Let us begin with an arginine. It sat in a loop of our target, a peptidase S26 domain-containing protein from Robiginitomaculaceae, and it was hydrogen-bonded to the backbone of the binder, an antibody Fv. The changes in binding I describe were all predicted, as were the structures, and nothing was measured.

Here is the target: MFEIVKVRGMSMHPTLAPGDYLILTKARSQMKNLRAGFVVVVDHPKFGIIVKRIKSRGANHIRLIGDGTTSTDSDRLGDIPLSWIKGRVRLIITPKGIRRL

And here is the starting antibody: VH: EVQLQESGPSLVKPSQTLSLTCSVTGDSITDDEWSWIRKFPGNKLEYMGYIDYDGDTYYHPSLKSRISITRDTSKNQYYLQLNSVTTEDTATYYCASGAGFVWGAGTTVTVSS VL: DIVLTQSPATLSVTPGDSVSLSCRASQSVEEMLHWYQQKSHESPRLLIKYAKILKSGIPSRFSGSGSGTDFTLSINSVETEDFGMYFCQQSYGDLYTFGGGTKLEIK

This is the structural model for those sequences.
């Protein structure tokens, strides 16, 4: 199953830019094996739809960090339940073409 | 902020077991991967292995028969055991979090008679 | 395991020169390639994570590029504090590995 999300901020610069489109996977093998370094989209009850990199993985949660200098840090986001994860970013559609993550 | 502190002996005799402790503050050891890394004389680094958030371990193949990484979640500590040491195990030993992004100060261990 | 090959082994430069350090992986590590600096008597210092992302607090003269198997650390206008060892490290496989290192030394 795939979902498309538009990038709107600078928190993942230089990995992502505003105006990029992200193609997510929720394939069971990808979600089962979430680990540090993967880029995920989260539906956060306070902050809405956000895209961040997994900083660390616990048994029932992840911690997030942005790639850019303006990113919300992991302390402000706290532990993210796995159930809030919309998917893992696999493809980025940019004006210059398609890039795989 | 995550901080890591190594402790253990600075001198170990050949054929004995090297045992080191890493004390972790600023994060729970169930929330990350926790690593042992060593630097040999001559400036070569070796990623010895790590223990992940659910307690599974991953070891360098050259060490697999003599290394053990364990943890005590109630003390927020994790441990290195390296059996049957030789003088070739003389190195500075580091504990580290994640993929090696945060490091302890390191502890130098000499293996000598 | 994934072997990382760094070249050159030693690079002698004058402050102000610009340099590039190479790291090649024996198989694709995607973007899971990180760069460290280690000066004498210090713990390694993370410079670049995930091939291209500059760690907060690292000077902008450092940059990283590459993906898959070929990676480059670039230093634009080397300063005297930049001399030391540089290592690449991958976190793609279940077993993480370091490259053999590049020594950056004053000419």
């Amino acid at each position: 199953m795939f979902e498309i999300v538009k990038v709107r901020g600078m928190s993942m610069h230089p990995t992502l830019a505003p105006g990029d489109y992200l193609i997510l996977t929720k394939a069971r093998s990808q979600m089962k094996n979430l680990r540090a370094g993967f880029v995920v989209v989260v539906d956060h009850p306070k902050f809405g739809i956000i895209v961040k990199r997994i900083k660390s993985r616990g048994a029932n949660h992840i911690r997030l960090i942005g790639d850019g200098t303006t990113s919300t840090d992991s302390d402000r986001l706290g532990d993210i339940p796995l159930s809030w994860i919309k998917g893992r970013v696999r493809l980025i559609i940019t004006p210059k073409g398609i890039r795989r993550l | 902020e995550v901080q890591l502190q190594e402790s253990g002996p600075s001198l170990v005799k050949p054929s004995q077991t090297l045992s080191l402790t890493c004390s972790v503050t600023g994060d729970s050891i169930t929330d990350d991967e926790w690593s042992w890394i060593r630097k040999f004389p001559g400036n070569k680094l070796e990623y010895m292995g790590y223990i992940d958030y659910d307690g599974d371990t991953y070891y360098h193949p050259s060490l697999k028969s003599r290394i053990s990484i364990t943890r005590d979640t109630s003390k927020n500590q994790y441990y290195l055991q390296l059996n049957s040491v030789t003088t070739e195990d003389t190195a500075t030993y580091y504990c580290a979090s994640g993929a090696g992004f945060v490091w302890g100060a390191g502890t130098t261990v000499t293996v000598s008679s | 395991d994934i072997v990382l090959t760094q070249s050159p082994a030693t690079l002698s430069v004058t402050p102000g020169d610009s340099v590039s350090l190479s790291c090649r992986a024996s198989q694709s590590v995607e973007e899971m390639l990180h760069w460290y600096q280690q000066k004498s008597h210090e713990s390694p210092r993370l410079l670049i994570k995930y091939a291209k992302i500059l760690k907060s607090g690292i000077p902008s003269r450092f940059s990283g590029s590459g993906s898959g198997t070929d990676f480059t650390l670039s230093i634009n206008s080397v300063e005297t504090e930049d001399f030391g060892m540089y290592f690449c490290q991958q976190s793609y496989g279940d077993l993480y590995t370091f490259g053999g290192g590049t020594k950056l030394e004053i000419k």

Numbering runs sequentially along each chain. H: and L: mark the antibody's heavy and light chains, and residues without a prefix belong to the target.

That arginine was Arg35, and its partners were L:Ser91 and L:Tyr92. Nearby, L:Tyr50 and L:Met32 rested against Gly37, and L:Glu31 formed a salt bridge with Arg53. The heavy chain met the stretch from Ser56 to His61. Each trial was compared with the best design so far, which I will call the parent sequence.

In the first trial, the variant with L:E30D and L:Y50L looked, in prediction, like a far worse binder than the parent sequence. No reliable pose emerged. L:Glu30 in CDR-L1 had only grazed Arg88 and Arg90, whereas L:Tyr50 in CDR-L2 had hydrogen-bonded to the Gly37 backbone and lain against Gly37 and Arg53. Leucine lacks both ring and hydroxyl, making it the likelier culprit, though the mutations were not separated.

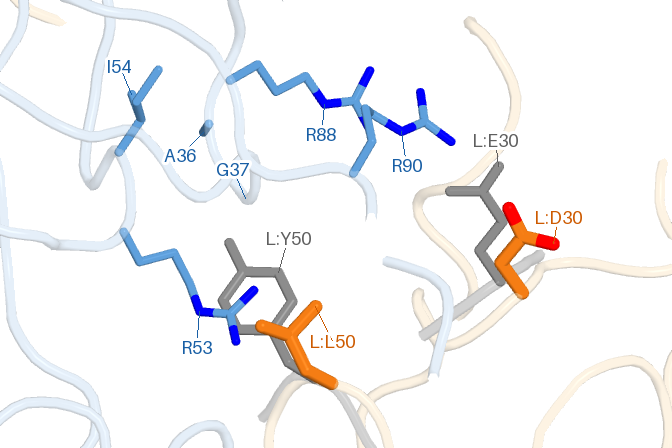
L:Y50L and L:E30D overlaid on the parent pose near Gly37, Arg53, Arg88 and Arg90, with old side chains gray, new ones orange and target residues blue. Each close-up shows one of several predicted models, with close polar atoms joined by dashes; the text goes by what most predictions agree on, which may be fewer bonds.

As a result of H:T30F, H:Y53W and L:E30A, a great deal of predicted affinity was lost. The model could not place this variant with confidence. H:Thr30 and L:Glu30 had been marginal, but H:Tyr53 in CDR-H2 had covered Arg57, Gly58 and Ala59. Two bulkier rings beside that short turn may have crowded it.

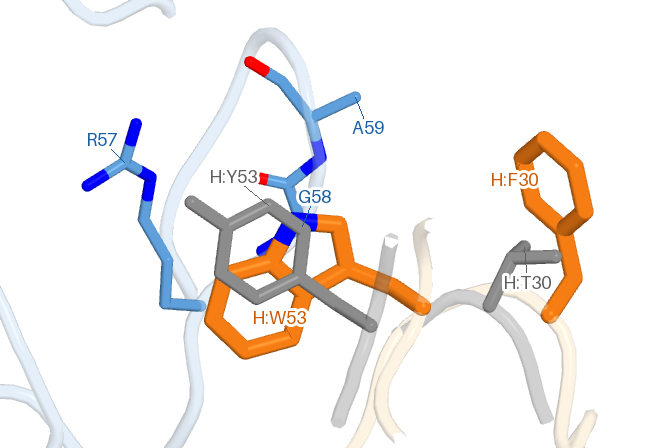
H:Y53W and H:T30F overlaid on the parent pose beside Arg57, Gly58 and Ala59.

Next, L:I53L and L:S91I were examined. Computed binding was sharply diminished, and the pose became uncertain. L:Ile53 in CDR-L2 had leaned on Asp67, and L:Ser91 in CDR-L3 had offered its backbone to Arg35. Isoleucine has the same backbone atoms, but its branched side chain may have displaced them. Either mutation could have been responsible.

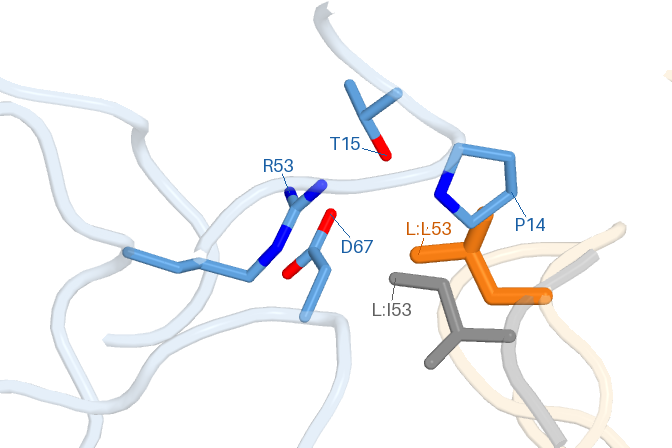
L:I53L with Pro14, Thr15, Arg53 and Asp67.

Introduced into this binder, H:T30D was a neutral change for predicted binding. The threonine, in CDR-H1, had brushed Gly58 and Ala59, and the aspartate brushed only Gly58. The new charge apparently found no partner at this edge of the site, and the parent sequence was retained.

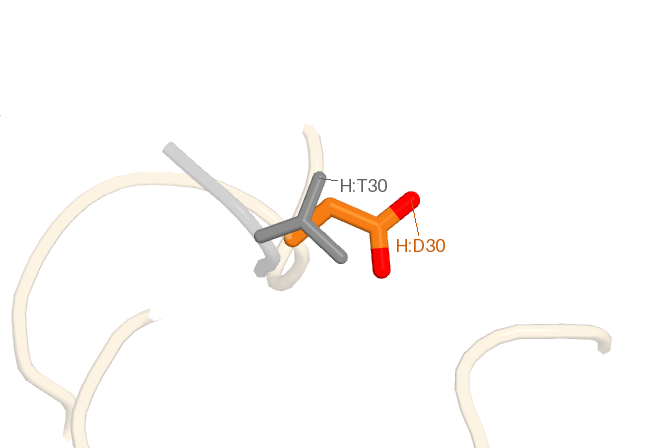
H:T30D, with no target residue near enough to be drawn.

With H:D31N made, the antibody was expected to bind the target better. Like the aspartate, the asparagine hydrogen-bonded to His61 and, through its backbone, to Ser56, but it also settled against Arg63. Losing a negative charge beside an arginine might sound costly, yet the aspartate had formed no salt bridge there, and a neutral amide may have been easier to bury. This variant became the parent sequence.

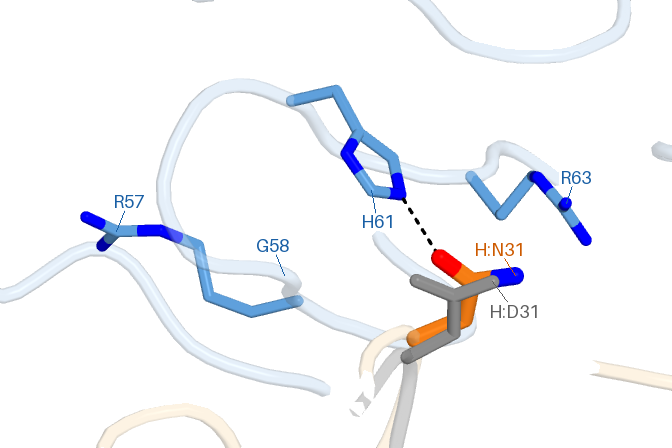
H:D31N with Arg57, Gly58, His61 and Arg63.

Taken together, L:E31T and L:Y92S gave a variant predicted to bind more tightly than the parent sequence. In that parent's model, L:Glu31 had merely skimmed Leu101, and the threonine made no lasting contact. L:Ser92 kept the backbone hydrogen bond to Arg35, so that bond did not need the tyrosine ring. Meanwhile, L:Glu30 gained a salt bridge with Arg88, which may explain the benefit. Neither mutation could be credited alone, and both were carried forward.

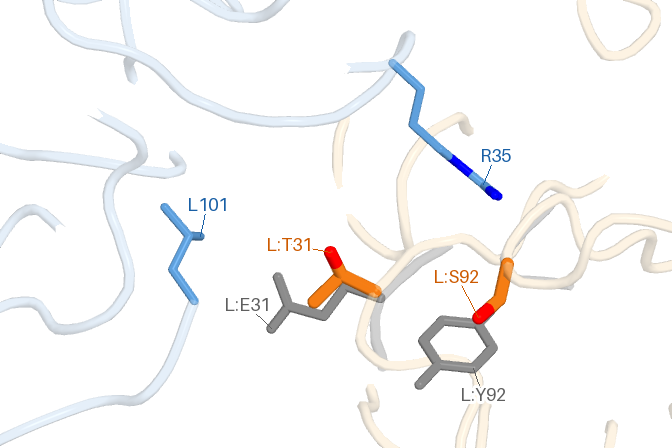
L:Y92S and L:E31T with Arg35 and Leu101.

The variant combining H:N31Y, L:E30Y and L:T31E looked, by computation, like a better binder than the parent sequence. H:Tyr31 gave up the asparagine's hydrogen bonds, but spread across Arg57, Gly58, His61 and Arg63 and hydrogen-bonded to Asp79. That chemistry made sense, since an aromatic ring can lie against arginine and histidine while its hydroxyl reaches a carboxylate.

In the light chain, L:Tyr30 traded the Arg88 salt bridge for contact with Arg100, and the restored L:Glu31 paired with Arg99 and touched Leu101. Elsewhere, H:Asp32 gained a backbone-to-backbone hydrogen bond with Arg57, and L:Lys52 met Pro14, although this brought it near the like charge of Arg99. This trial could not apportion the gain, and all three mutations entered the parent sequence.

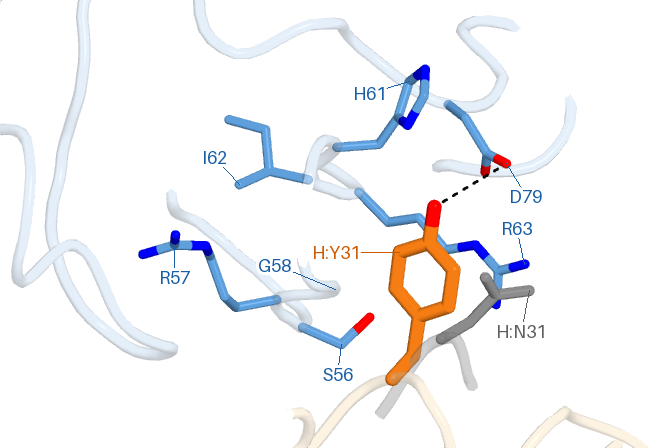
H:N31Y with Arg57, Gly58, His61, Arg63 and Asp79.

As a result of H:Y31Q, predicted affinity fell steeply. No dependable pose remained. Glutamine can form hydrogen bonds, but it has no broad, rigid face to lay across Arg57, His61 and Arg63. Because this mutation came alone, it showed how heavily the parent's model relied on that tyrosine.

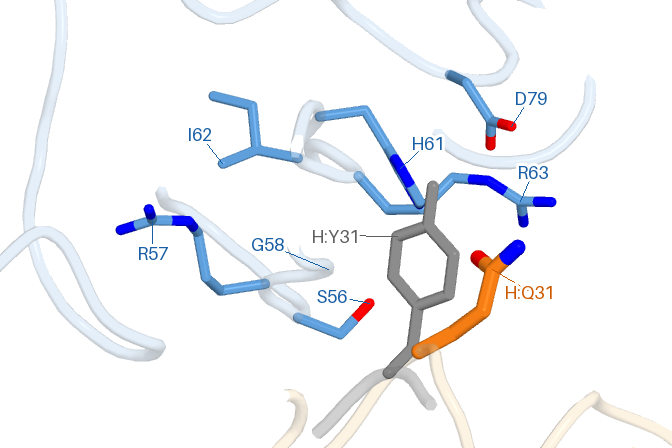
H:Y31Q with Arg57, Gly58, His61, Arg63 and Asp79.

Then L:Y50M and L:S91D were examined. Modelled binding was greatly diminished, with no convincing placement of the antibody. Methionine could not reproduce the tyrosine's hydrogen bond to Gly37. An aspartate near Arg35 might seem attractive, but L:Ser91 had bonded through its backbone, and a charged side chain need not have pointed toward the arginine. The two effects could not be disentangled.

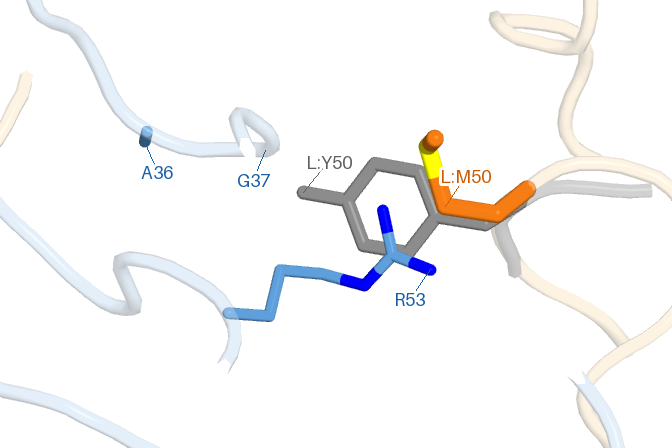
L:Y50M overlaid on the parent pose beside Ala36, Gly37 and Arg53.

Introduced together, H:Y31E, H:E33D and L:I53H were a major setback for predicted binding. The pose was unresolved. H:Glu33 had scarcely reached Arg35, while L:Ile53 had rested on Pro14 and Asp67. Losing the H:Tyr31 ring may have been enough, and a glutamate there could also have been repelled by Asp79.

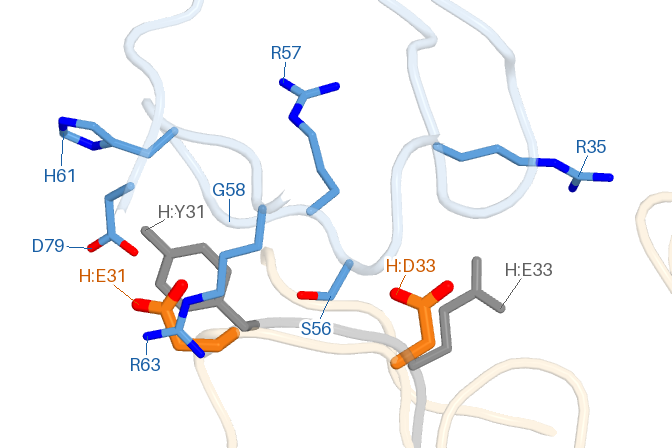
H:Y31E and H:E33D overlaid on the parent pose with Arg35, Arg57, His61, Arg63 and Asp79.

With H:Y31S, L:Y30E and L:D94N made, the antibody was expected to bind worse. H:Ser31 recovered the earlier hydrogen bonds to Ser56 and His61 but lost the ring's contacts. L:Glu30 left Arg100 and only grazed Arg90, and in CDR-L3 the neutral L:Asn94 lost the salt bridge that aspartate had made with Arg35. The backbone bond from H:Asp32 to Arg57 also went, as did the contacts with Leu101 and Pro14, so the losses were spread over both chains.

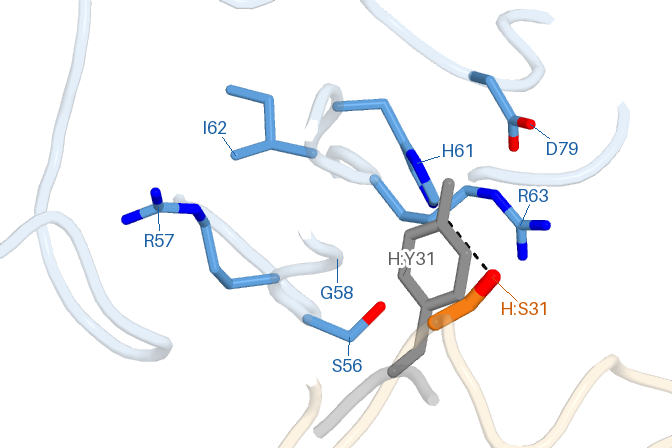
H:Y31S with Ser56, Arg57, His61, Arg63 and Asp79.

Taken alone, H:Y31S was predicted to bind far less tightly than the parent sequence. This time no trustworthy pose was found. Serine kept a hydroxyl, but presumably had neither the reach for Asp79 nor the surface to cover the arginines. The contacts did not explain why it fared worse alone than with the two light-chain mutations.

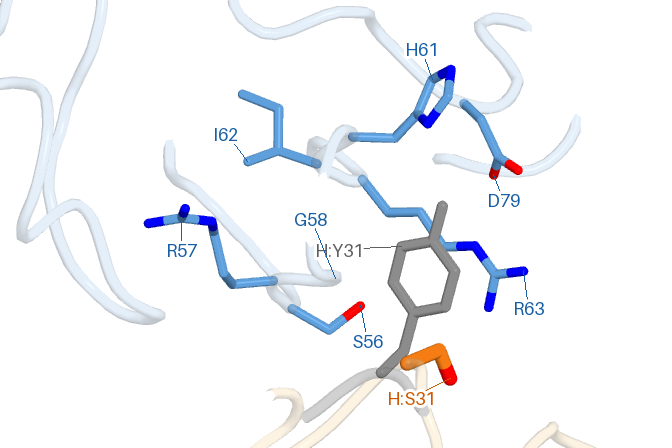
H:Y31S overlaid on the parent pose with Ser56, Arg57, His61, Arg63 and Asp79.

The variant with H:Y31D, L:E31S and L:K52S looked, in the model, like a much worse binder than the parent sequence. Its position on the target was uncertain. Removing L:Lys52 should have relieved repulsion from Arg99, but any relief came with the loss of the glutamate that paired with Arg99 and of the heavy-chain tyrosine.

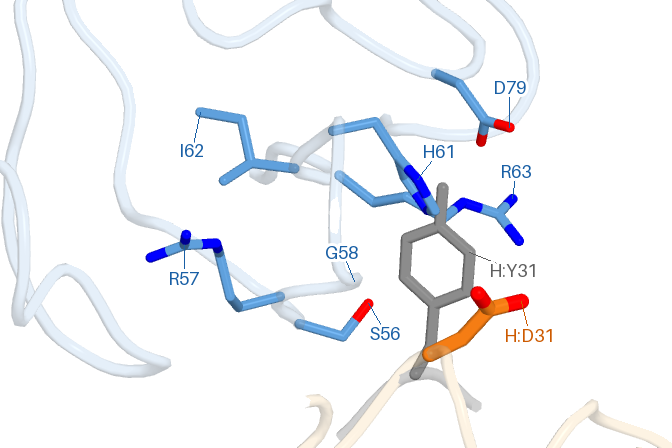
H:Y31D with Arg57, Gly58, His61, Arg63 and Asp79.

As a result of H:D32N and L:E31T, computed affinity dropped a long way. No pose could be assigned with confidence. H:Asp32 had touched Ser56 and bonded to Arg57 through its backbone, which asparagine could in principle also do. Threonine at L:31 had been part of an earlier gain, but the glutamate it now replaced had a salt bridge with Arg99. The same mutation may therefore have cost more in this setting, although H:D32N could also have been to blame.

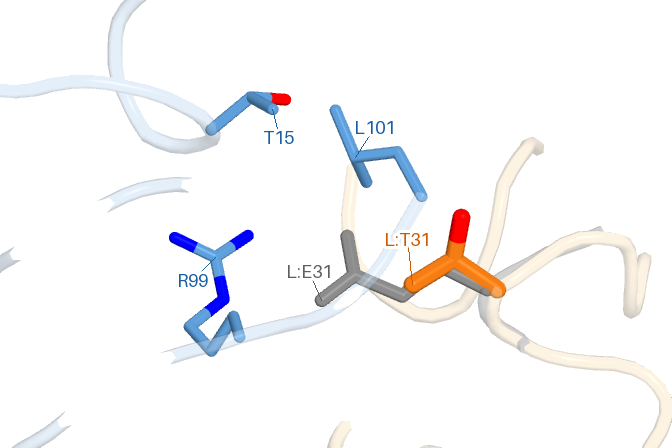
L:E31T overlaid on the parent pose with Thr15, Arg99 and Leu101.

After that, H:Y53L was examined. Predicted binding was severely diminished by it, and the model settled on no clear pose. In this parent, H:Tyr53 had hydrogen-bonded to Arg57 as well as covering Arg57, Gly58 and Ala59. Leucine offered neither a flat face nor a polar tip. Together with the earlier tryptophan variant, this suggested a need for tyrosine's particular shape, though only leucine was tried alone.

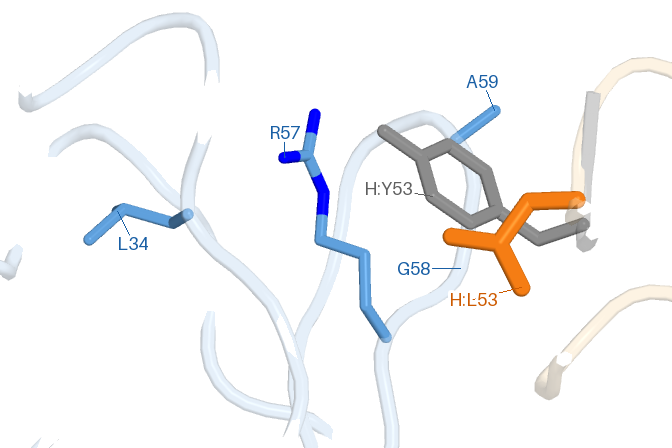
H:Y53L overlaid on the parent pose with Arg57, Gly58 and Ala59.

Introduced as a set, H:Y31D, L:M32E and L:S92Y were a large setback for modelled binding. They left no credible pose. Tyrosine at L:92 had supported the backbone bond to Arg35 before, so suspicion fell more on the lost H:Tyr31 ring and on the charge replacing L:Met32, where Gly37 offered nothing to pair with.

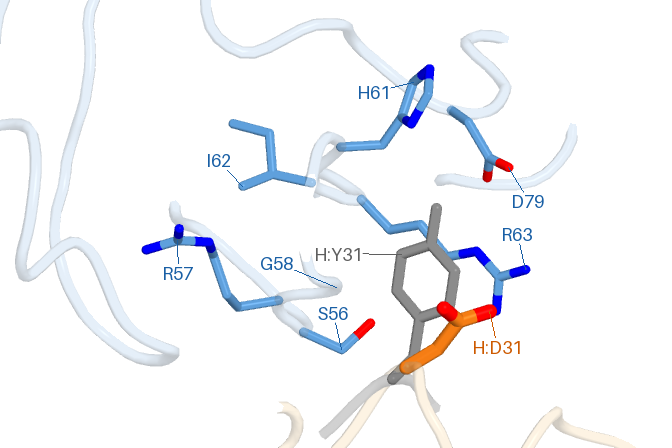
H:Y31D overlaid on the parent pose with Arg57, Gly58, His61, Arg63 and Asp79.

With H:D27F and L:Y50K made, the antibody was expected to bind far worse. The complex could not be modelled reliably. Phenylalanine removed the salt bridge between H:Asp27 in CDR-H1 and Arg63, while lysine replaced the ring on Gly37 with a positive charge near Arg53. Either was a plausible cause.

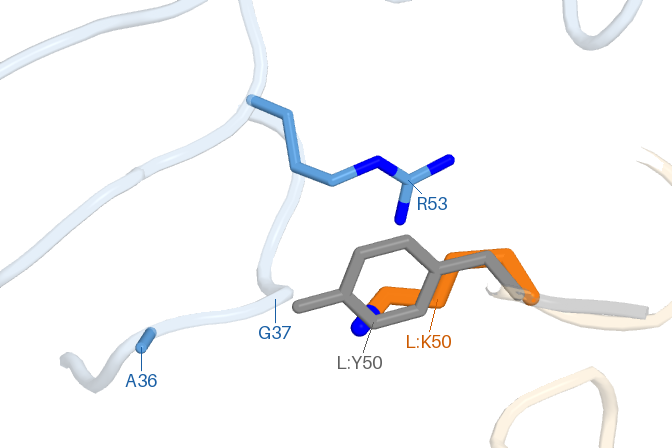
L:Y50K overlaid on the parent pose with Ala36, Gly37 and Arg53.

The best design, then, came from the seventh trial. It differed from the start by H:D31Y, L:E30Y and L:Y92S, with L:Glu31 restored. It was predicted to bind far better than the starting antibody, although confidence in its interface was only moderate.

Here is its sequence: VH: EVQLQESGPSLVKPSQTLSLTCSVTGDSITYDEWSWIRKFPGNKLEYMGYIDYDGDTYYHPSLKSRISITRDTSKNQYYLQLNSVTTEDTATYYCASGAGFVWGAGTTVTVSS VL: DIVLTQSPATLSVTPGDSVSLSCRASQSVYEMLHWYQQKSHESPRLLIKYAKILKSGIPSRFSGSGSGTDFTLSINSVETEDFGMYFCQQSSGDLYTFGGGTKLEIK

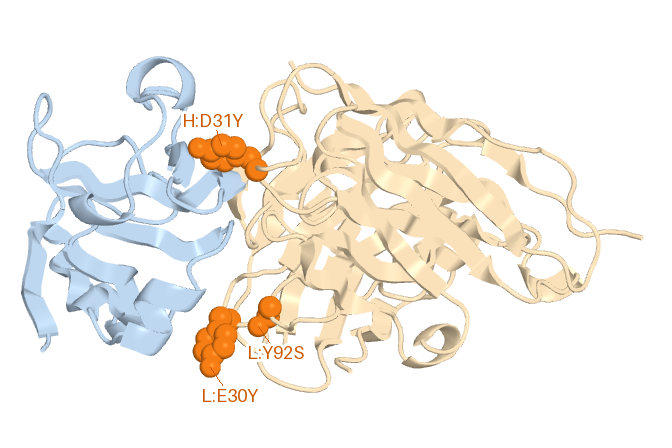
The whole final complex, with the target pale blue, the antibody pale orange and the side chains that differ from the start as orange spheres.

So what did this arginine-rich target want? The predictions favored tyrosines lying across it. The firmest evidence was for H:Tyr31, spanning Arg57, His61 and Arg63 and reaching Asp79, and for H:Tyr53, over Arg57 to Ala59. L:Tyr50 on Gly37 and Arg53, and L:Tyr30 on Arg100, fitted the same pattern, but were only ever changed alongside other positions.

Around those rings, the favored design had acids where they could form salt bridges: H:Asp27 with Arg63, L:Glu31 with Arg99 and L:Asp94 with Arg35. It held Arg35 with the backbone of serines at L:91 and L:92, bonded to Arg57 through the backbone of H:Asp32, and kept the nonpolar L:Met32 and L:Ile53 against Gly37 and Pro14.

The predictions argued against trading the contact tyrosines for small, flexible or aliphatic side chains and, more tentatively, against enlarging H:53 or L:91. Nor did they reward negative charge for its own sake. Even on this basic surface, an added acid made no difference at H:30, and at H:31 the neutral asparagine was preferred to aspartate.